Tuning a minibinder against phage tail tube protein

The target is phage tail tube protein (TTP), or possibly one domain of it: MGSSTAAGSTIAFSAAAPATFDAAGYGALTFTEVGGVESIGTLGASTGKVDFQPLKGPREKHKGSTDYGSLQPSIALDDADAGQTLMKTAAEPDNNALYSTRVIYPSGAKRFFQSRVFGWPEDVGGADSILMAKPTVEINTKIVKVAAT

The starting binder is: SFDVEKDFNMAKAQHPKIAGRILMIFKKQFEGSGQPVPEKLLKLMEEYFKKNPKEKEEAEKALQ

The two are predicted to dock like this:
């Protein structure tokens, strides 16, 4: 019955690009962890489908382009948090640069990729709700997976 | 690692227009963790902003 919750998972960003886009390159970077994270989102690429129907024979289903996915973390606002400050910088409308992103699972397993942050929408709820931000993190590269030790 | 200058140079190479903000974000990171801000980072910030005074003002305004 091996399962676990997402409790203890982290997300972090770095403005540095890795020397190589693999475990070694990302592992050499220093990341800035984002505080106040309520949820991170779903990691995973999807592949489009391209149909071809030949005149004879069954429909062929081919793999099209890959969408590396996106995350929409829910983050409790904290102006003093360095990770949120970096994400807000990445989210500026004229900033089309890539940022290194790291997600660590509670097991210690790691996921690394390049991303762009699209916006920093702030969700102002009722008087008793915590102020939240719900940025979109678009994944622009293959996700590099590193096992827990 | 703990090599603040190496980390800054790698980030500056990728994002030259926000180098000053990156230094301020590094300082925020240490302050938020309860760790003392390394003297090496403070000297690096002093040297960088002395050579780039407009960037100091812009970074402070952006991070308000």
């Amino acid at each position: 019955m091996g399962s676990s919750t997402a409790a203890g998972s982290t997300i972090a960003f770095s403005a540095a690009a890795p020397a190589t886009f693999d475990a070694a390159g990302y592992g050499a970077l220093t990341f800035t962890e984002v505080g106040g994270v309520e949820s991170i989102g779903t990691l995973g690429a999807s592949t489009g489908k391209v149909d071809f129907q030949p005149l004879k024979g069954p429909r062929e289903k081919h793999k099209g382009s890959t969408d590396y996915g996106s995350l929409q973390p829910s983050i409790a606002l904290d102006d003093a948090d360095a990770g949120q400050t970096l994400m807000k910088t990445a989210a500026e409308p004229d900033n089309n640069a890539l940022y290194s992103t790291r997600v660590i699972y509670p097991s210690g397993a790691k996921r690394f990729f390049q991303s762009r942050v699209f916006g920093w929408p702030e969700d102002v709820g009722g008087a008793d709700s915590i102020l939240m931000a719900k940025p979109t993190v678009e994944i622009n590269t293959k996700i590099v997976k590193v096992a827990a030790t | 690692s703990f090599d603040v200058e190496k980390d800054f140079n790698m980030a500056k190479a990728q994002h030259p227009k926000i180098a000053g903000r990156i230094l301020m974000i590094f300082k925020k990171q240490f302050e938020g963790s309860g760790q003392p801000v390394p003297e090496k980072l403070l000297k690096l910030m002093e040297e960088y902003f002395k050579k780039n005074p407009k960037e100091k003002e812009e970074a402070e305004k952006a991070l308000q």

All structures here are computed, so every effect on binding is a prediction, not a measurement.

Trial 1. The baseline, meaning the best design so far, is the starting binder. What happens with I25A in its second helix and L63F in its fourth?

Result: The modelled interface deteriorates sharply. Binder I25 had rested against A82, T85 and L86 on a target helix, and binder L63 against T85; now no reliable pose emerges. Alanine may leave a hydrophobic gap, but the two changes cannot be judged separately here.

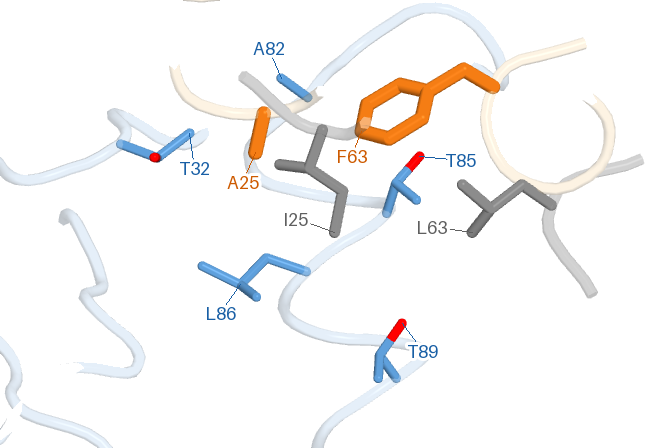
I25A and L63F near target T32, A82, T85, L86 and T89, with old side chains gray, new ones orange and target residues blue. In every panel, a dashed line is a polar contact in that particular model; the discussion ignores those that don't recur across predictions.

Trial 2. How does I25W fare on its own?

Result: It is predicted to be strongly deleterious. Again the binder cannot be placed with confidence. Tryptophan is hydrophobic too, but its broad ring probably cannot fit where isoleucine meets the target helix.

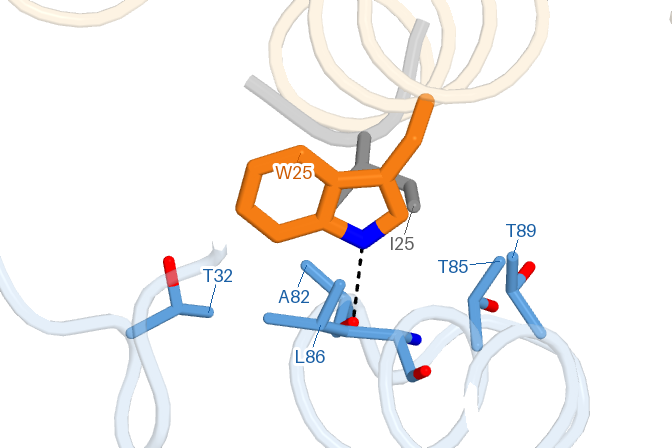
I25W beside target T32, A82, T85, L86 and T89.

Trial 3. What does H15K do in the loop after the binder's first helix?

Result: The modelled interface improves, and K15 joins the baseline. Like histidine, lysine hydrogen-bonds to the backbone of target A15 and L98 and packs against target A15, A97 and Y99. Its flexible chain may let the neighbors settle: binder D7 now packs on target T30, while binder Q14 touches target A16 and bonds to the A17 backbone.

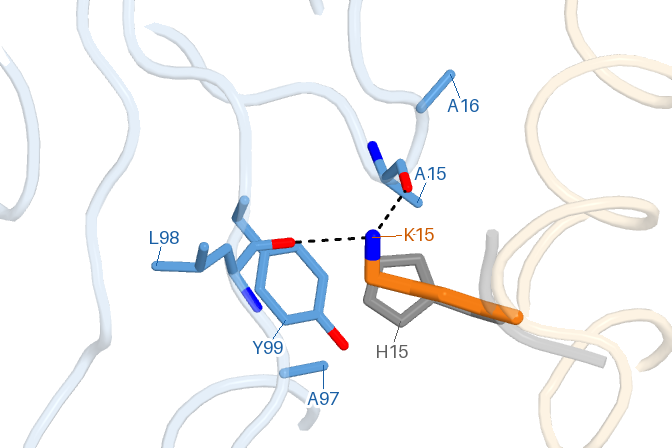
H15K with target A15, A16, A97, L98 and Y99.

Trial 4. And K15F at the same spot?

Result: This is expected to hurt badly, and no dependable pose remains. Phenylalanine's ring cannot donate hydrogen bonds, so it likely crowds the target backbone at A15 and L98 without satisfying it.

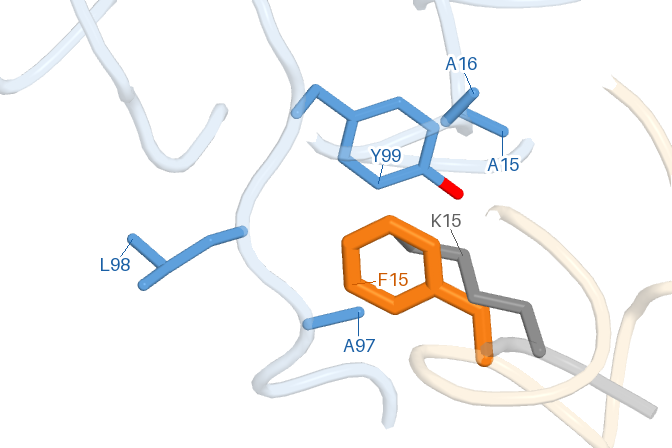
K15F with target A15, A16, A97, L98 and Y99.

Trial 5. What follows from D7Q in the binder's first helix?

Result: The modelled interface deteriorates severely. Aspartate had hydrogen-bonded to and packed against target T30, whereas glutamine leaves the binding pose uncertain. That target loop may need the shorter reach or the charge of a carboxylate.

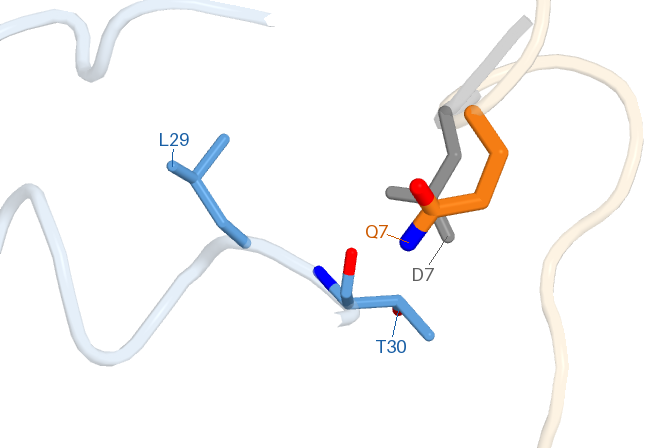
D7Q laid onto the baseline's pose, near target L29 and T30.

Trial 6. What about K28Q in the binder's second helix?

Result: It is predicted to be neutral, so K28 stays. Glutamine keeps lysine's bond to the target D79 backbone and its packing on A80 and A82, and adds hydrogen bonds to T85 and the A80 backbone. Binder D7 stops packing on target T30. The positive charge appears dispensable, and extra hydrogen bonds need not bring a gain.

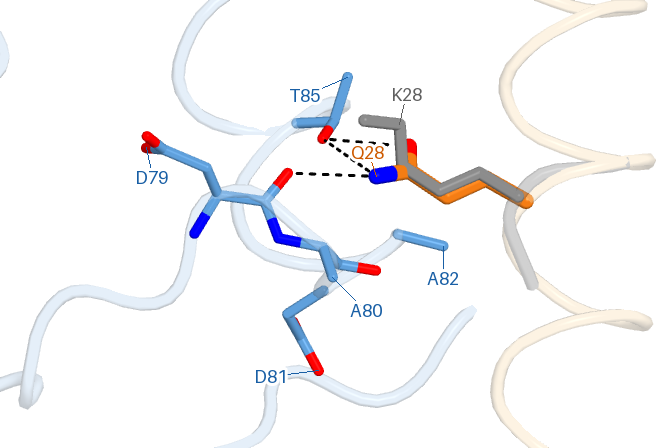
K28Q among target D79, A80, D81, A82 and T85.

Trial 7. How do Q29T, in the binder's second helix, and L63F fare together?

Result: The pair is predicted to be beneficial, and both changes are carried forward. Threonine retains glutamine's hydrogen bond and packing with target T32 but leaves A82. Phenylalanine covers target A80 and A82 as well as the T85 that leucine touched. The pose shifts: binder F2 and D7 reach target L29, and D7 trades packing on T30 for a bond to its backbone, while binder Q14 releases target A16 and A17. Neither change can claim the credit alone.

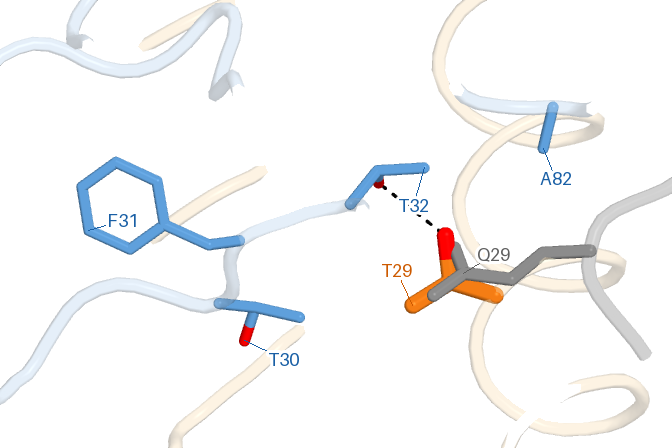
Q29T with target T30, F31, T32 and A82.

Trial 8. What comes of F2A, near the binder's N-terminus?

Result: It is expected to help, and A2 enters the baseline. Phenylalanine lay across target A28, L29 and T30; alanine touches only T30. Meanwhile binder D7 gains packing on target A16, and binder M10 on A17. Removing the ring may let the first helix sit better against that loop.

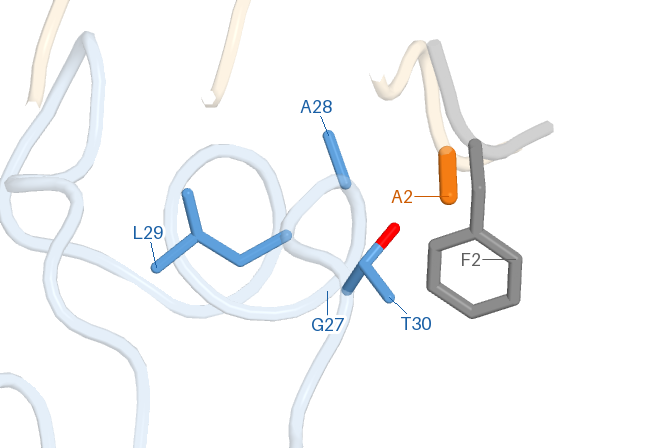
F2A beside target G27, A28, L29 and T30.

Trial 9. What is the effect of F63I?

Result: The modelled interface deteriorates markedly. Isoleucine still touches target T85 but misses A82, which the ring covered. Binder K28 picks up contacts with both, yet binder I25 loses target T32 and D7 loses A16. A broad, flat side chain seems to suit this helix surface better than a branched one.

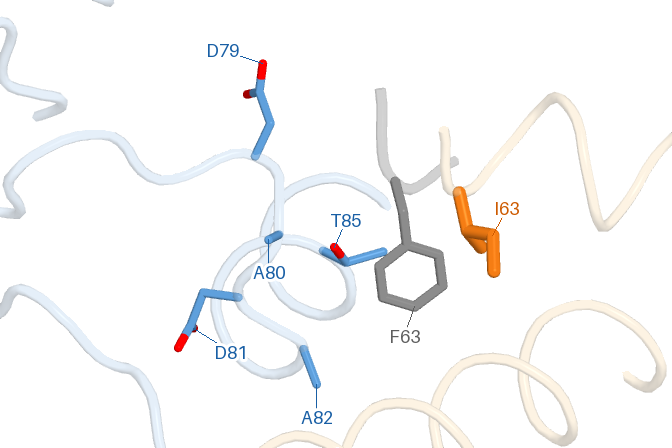
F63I near target D79, A80, D81, A82 and T85.

Trial 10. What does I25G do?

Result: The change is predicted to be highly deleterious, with no trustworthy pose. Glycine removes the side chain that now packs on target T32, T85 and L86, and its flexibility may also loosen the binder's helix.

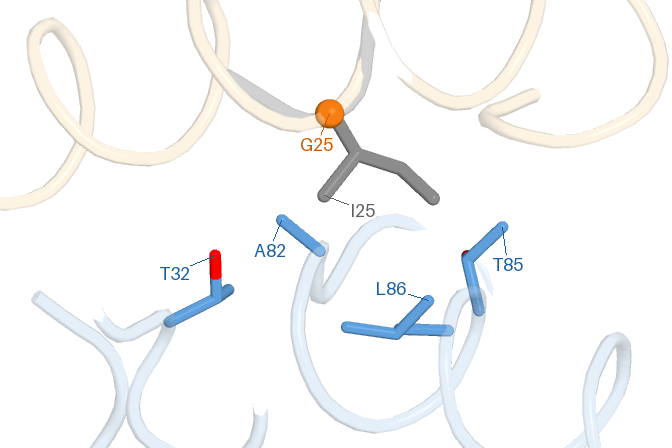
I25G laid onto the baseline's pose, near target T32, A82, T85 and L86.

Trial 11. How does the binder take A11M in its first helix with R21L in its second?

Result: Together they are expected to hurt greatly. Methionine meets target A15 and A16, as alanine did. Leucine still packs on target T89, but cannot make arginine's hydrogen bond to it or its salt bridge with E92. Binder A2 and D7 also lose some packing. The missing polar contacts are a plausible cause, though methionine's bulk may contribute.

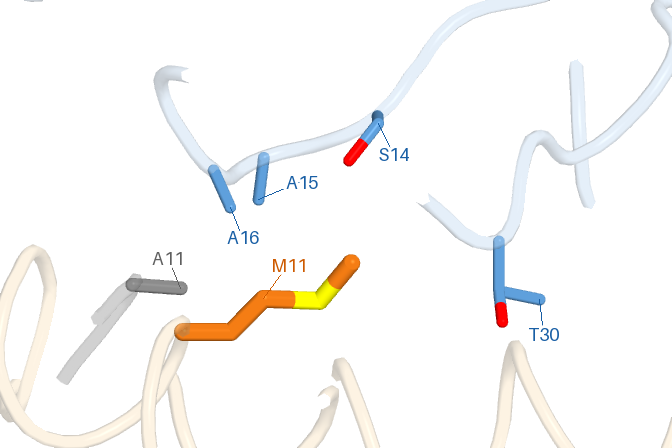
A11M with target S14, A15, A16 and T30.

Trial 12. What about M10W in the first helix, combined with F63Q?

Result: The modelled interface deteriorates steeply. Tryptophan gives up methionine's packing on target A16 and A17 for contact with A19 and a bond to the A17 backbone. Glutamine only grazes target D79 and T85, leaving the ring's place on A82. That loss echoes F63I, but either change could be responsible.

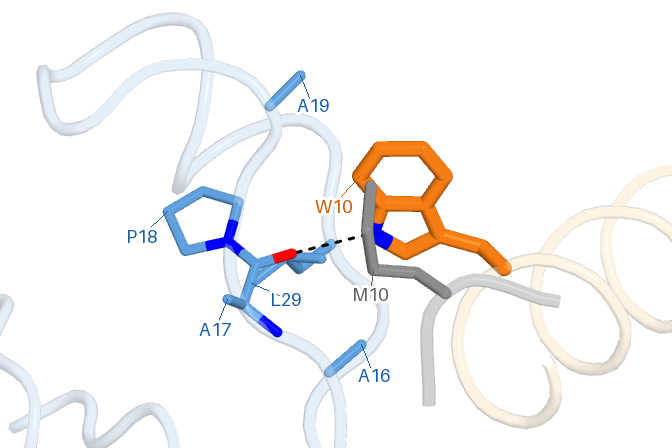
M10W with target A16, A17, P18, A19 and L29.

Trial 13. How does K15V compare with the baseline?

Result: It is predicted to be deleterious. Valine merely brushes target N95, A97 and Y99, and lysine's bonds to the backbone of target A15 and L98 disappear. Binder Q14 takes those bonds over, which may explain why the pose survives here and not with the bulkier phenylalanine.

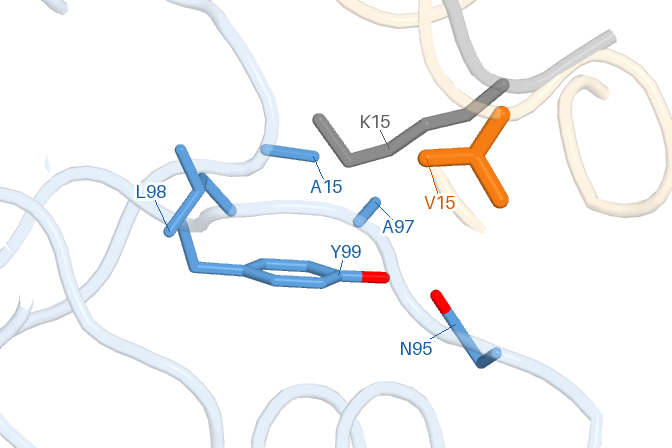
K15V near target A15, N95, A97, L98 and Y99.

Trial 14. What happens with T29Q, which restores the starting residue?

Result: A large deterioration appears in the modelled interface. Glutamine keeps threonine's contacts with target T32 and even bonds to the F31 backbone. However, binder A2, D7 and M10 lose packing on target T30, A16 and A17, respectively, while binder Q14 returns to A16 and A17. This single change shows that T29 matters in the current design, perhaps because its shorter side chain permits a better overall fit.

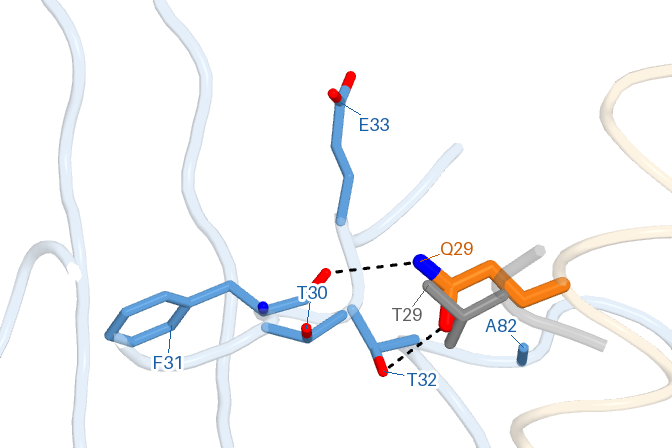
T29Q with target T30, F31, T32, E33 and A82.

Trial 15. And I25M?

Result: It is expected to hurt severely, and the pose again becomes unreliable. Methionine is hydrophobic and close to isoleucine in size, but unbranched and flexible. Taken with the smaller and larger replacements, this suggests that target T32, T85 and L86 call for a particular shape.

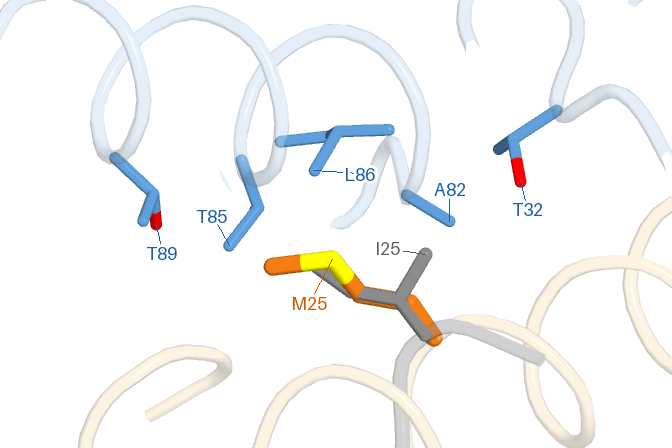
I25M beside target T32, A82, T85, L86 and T89.

Trial 16. What does Q64N do at the binder's C-terminus?

Result: The modelled interface is essentially unchanged, and Q64 stays. Both amides only skim target D79, so their length probably matters little.

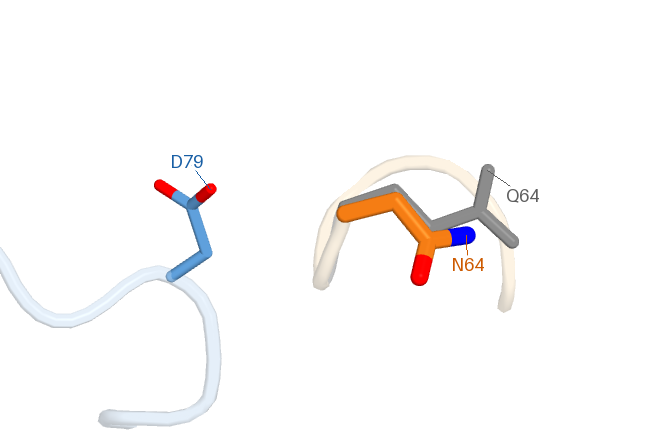
Q64N near target D79.

Trial 17. How does K15R fare?

Result: The change is predicted to be deleterious. Arginine preserves the bonds to the backbone of target A15 and L98 and the packing on A15 and Y99, but loses A97. Binder A11 also leaves target A16, and binder I18 leaves T89. The charge is the same, so the wider tip is the likelier problem.

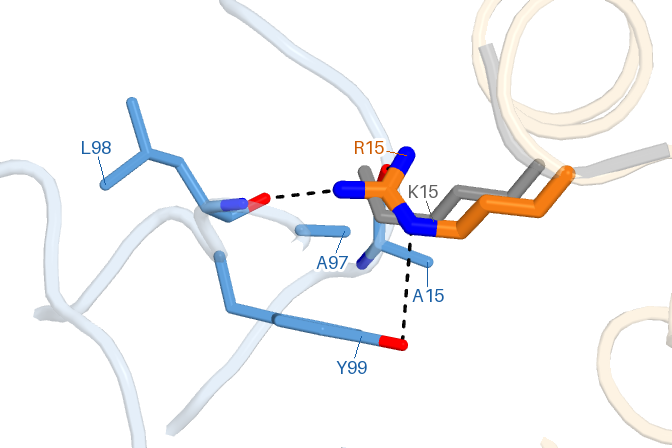
K15R with target A15, A97, L98 and Y99.

The best design overall is the one from trial 8, carrying F2A, H15K, Q29T and L63F. Its modelled interface is confident and greatly improved over the start.

Its sequence is: SADVEKDFNMAKAQKPKIAGRILMIFKKTFEGSGQPVPEKLLKLMEEYFKKNPKEKEEAEKAFQ

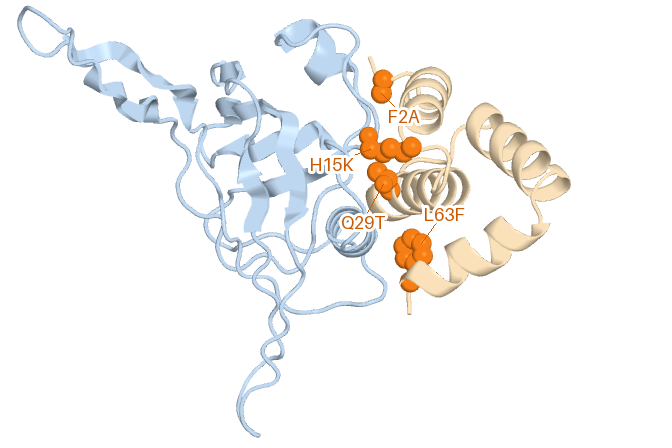
The final complex, with the target pale blue, the binder pale orange and side chains that differ from the start as orange spheres.

What does this target want from a binder? The predictions favor isoleucine at binder position 25, against target T32, T85 and L86, and an aromatic ring at 63, over target A82 and T85. They favor lysine at 15, a slim hydrogen-bond donor for the backbone of target A15 and L98. Along the target loop from L29 to T32, they favor compact binder residues: alanine at 2, aspartate at 7 and threonine at 29.

Binder R21, paired with target E92, and M10 and A11, against the target's A15 to A17 loop, look worth keeping, though they were changed only in pairs. Binder positions 28 and 64 each tolerate the polar swap tried. The predictions argue against reshaping binder position 25, putting a wide or nonpolar side chain at 15, lengthening 7 or 29, and removing the ring at 63.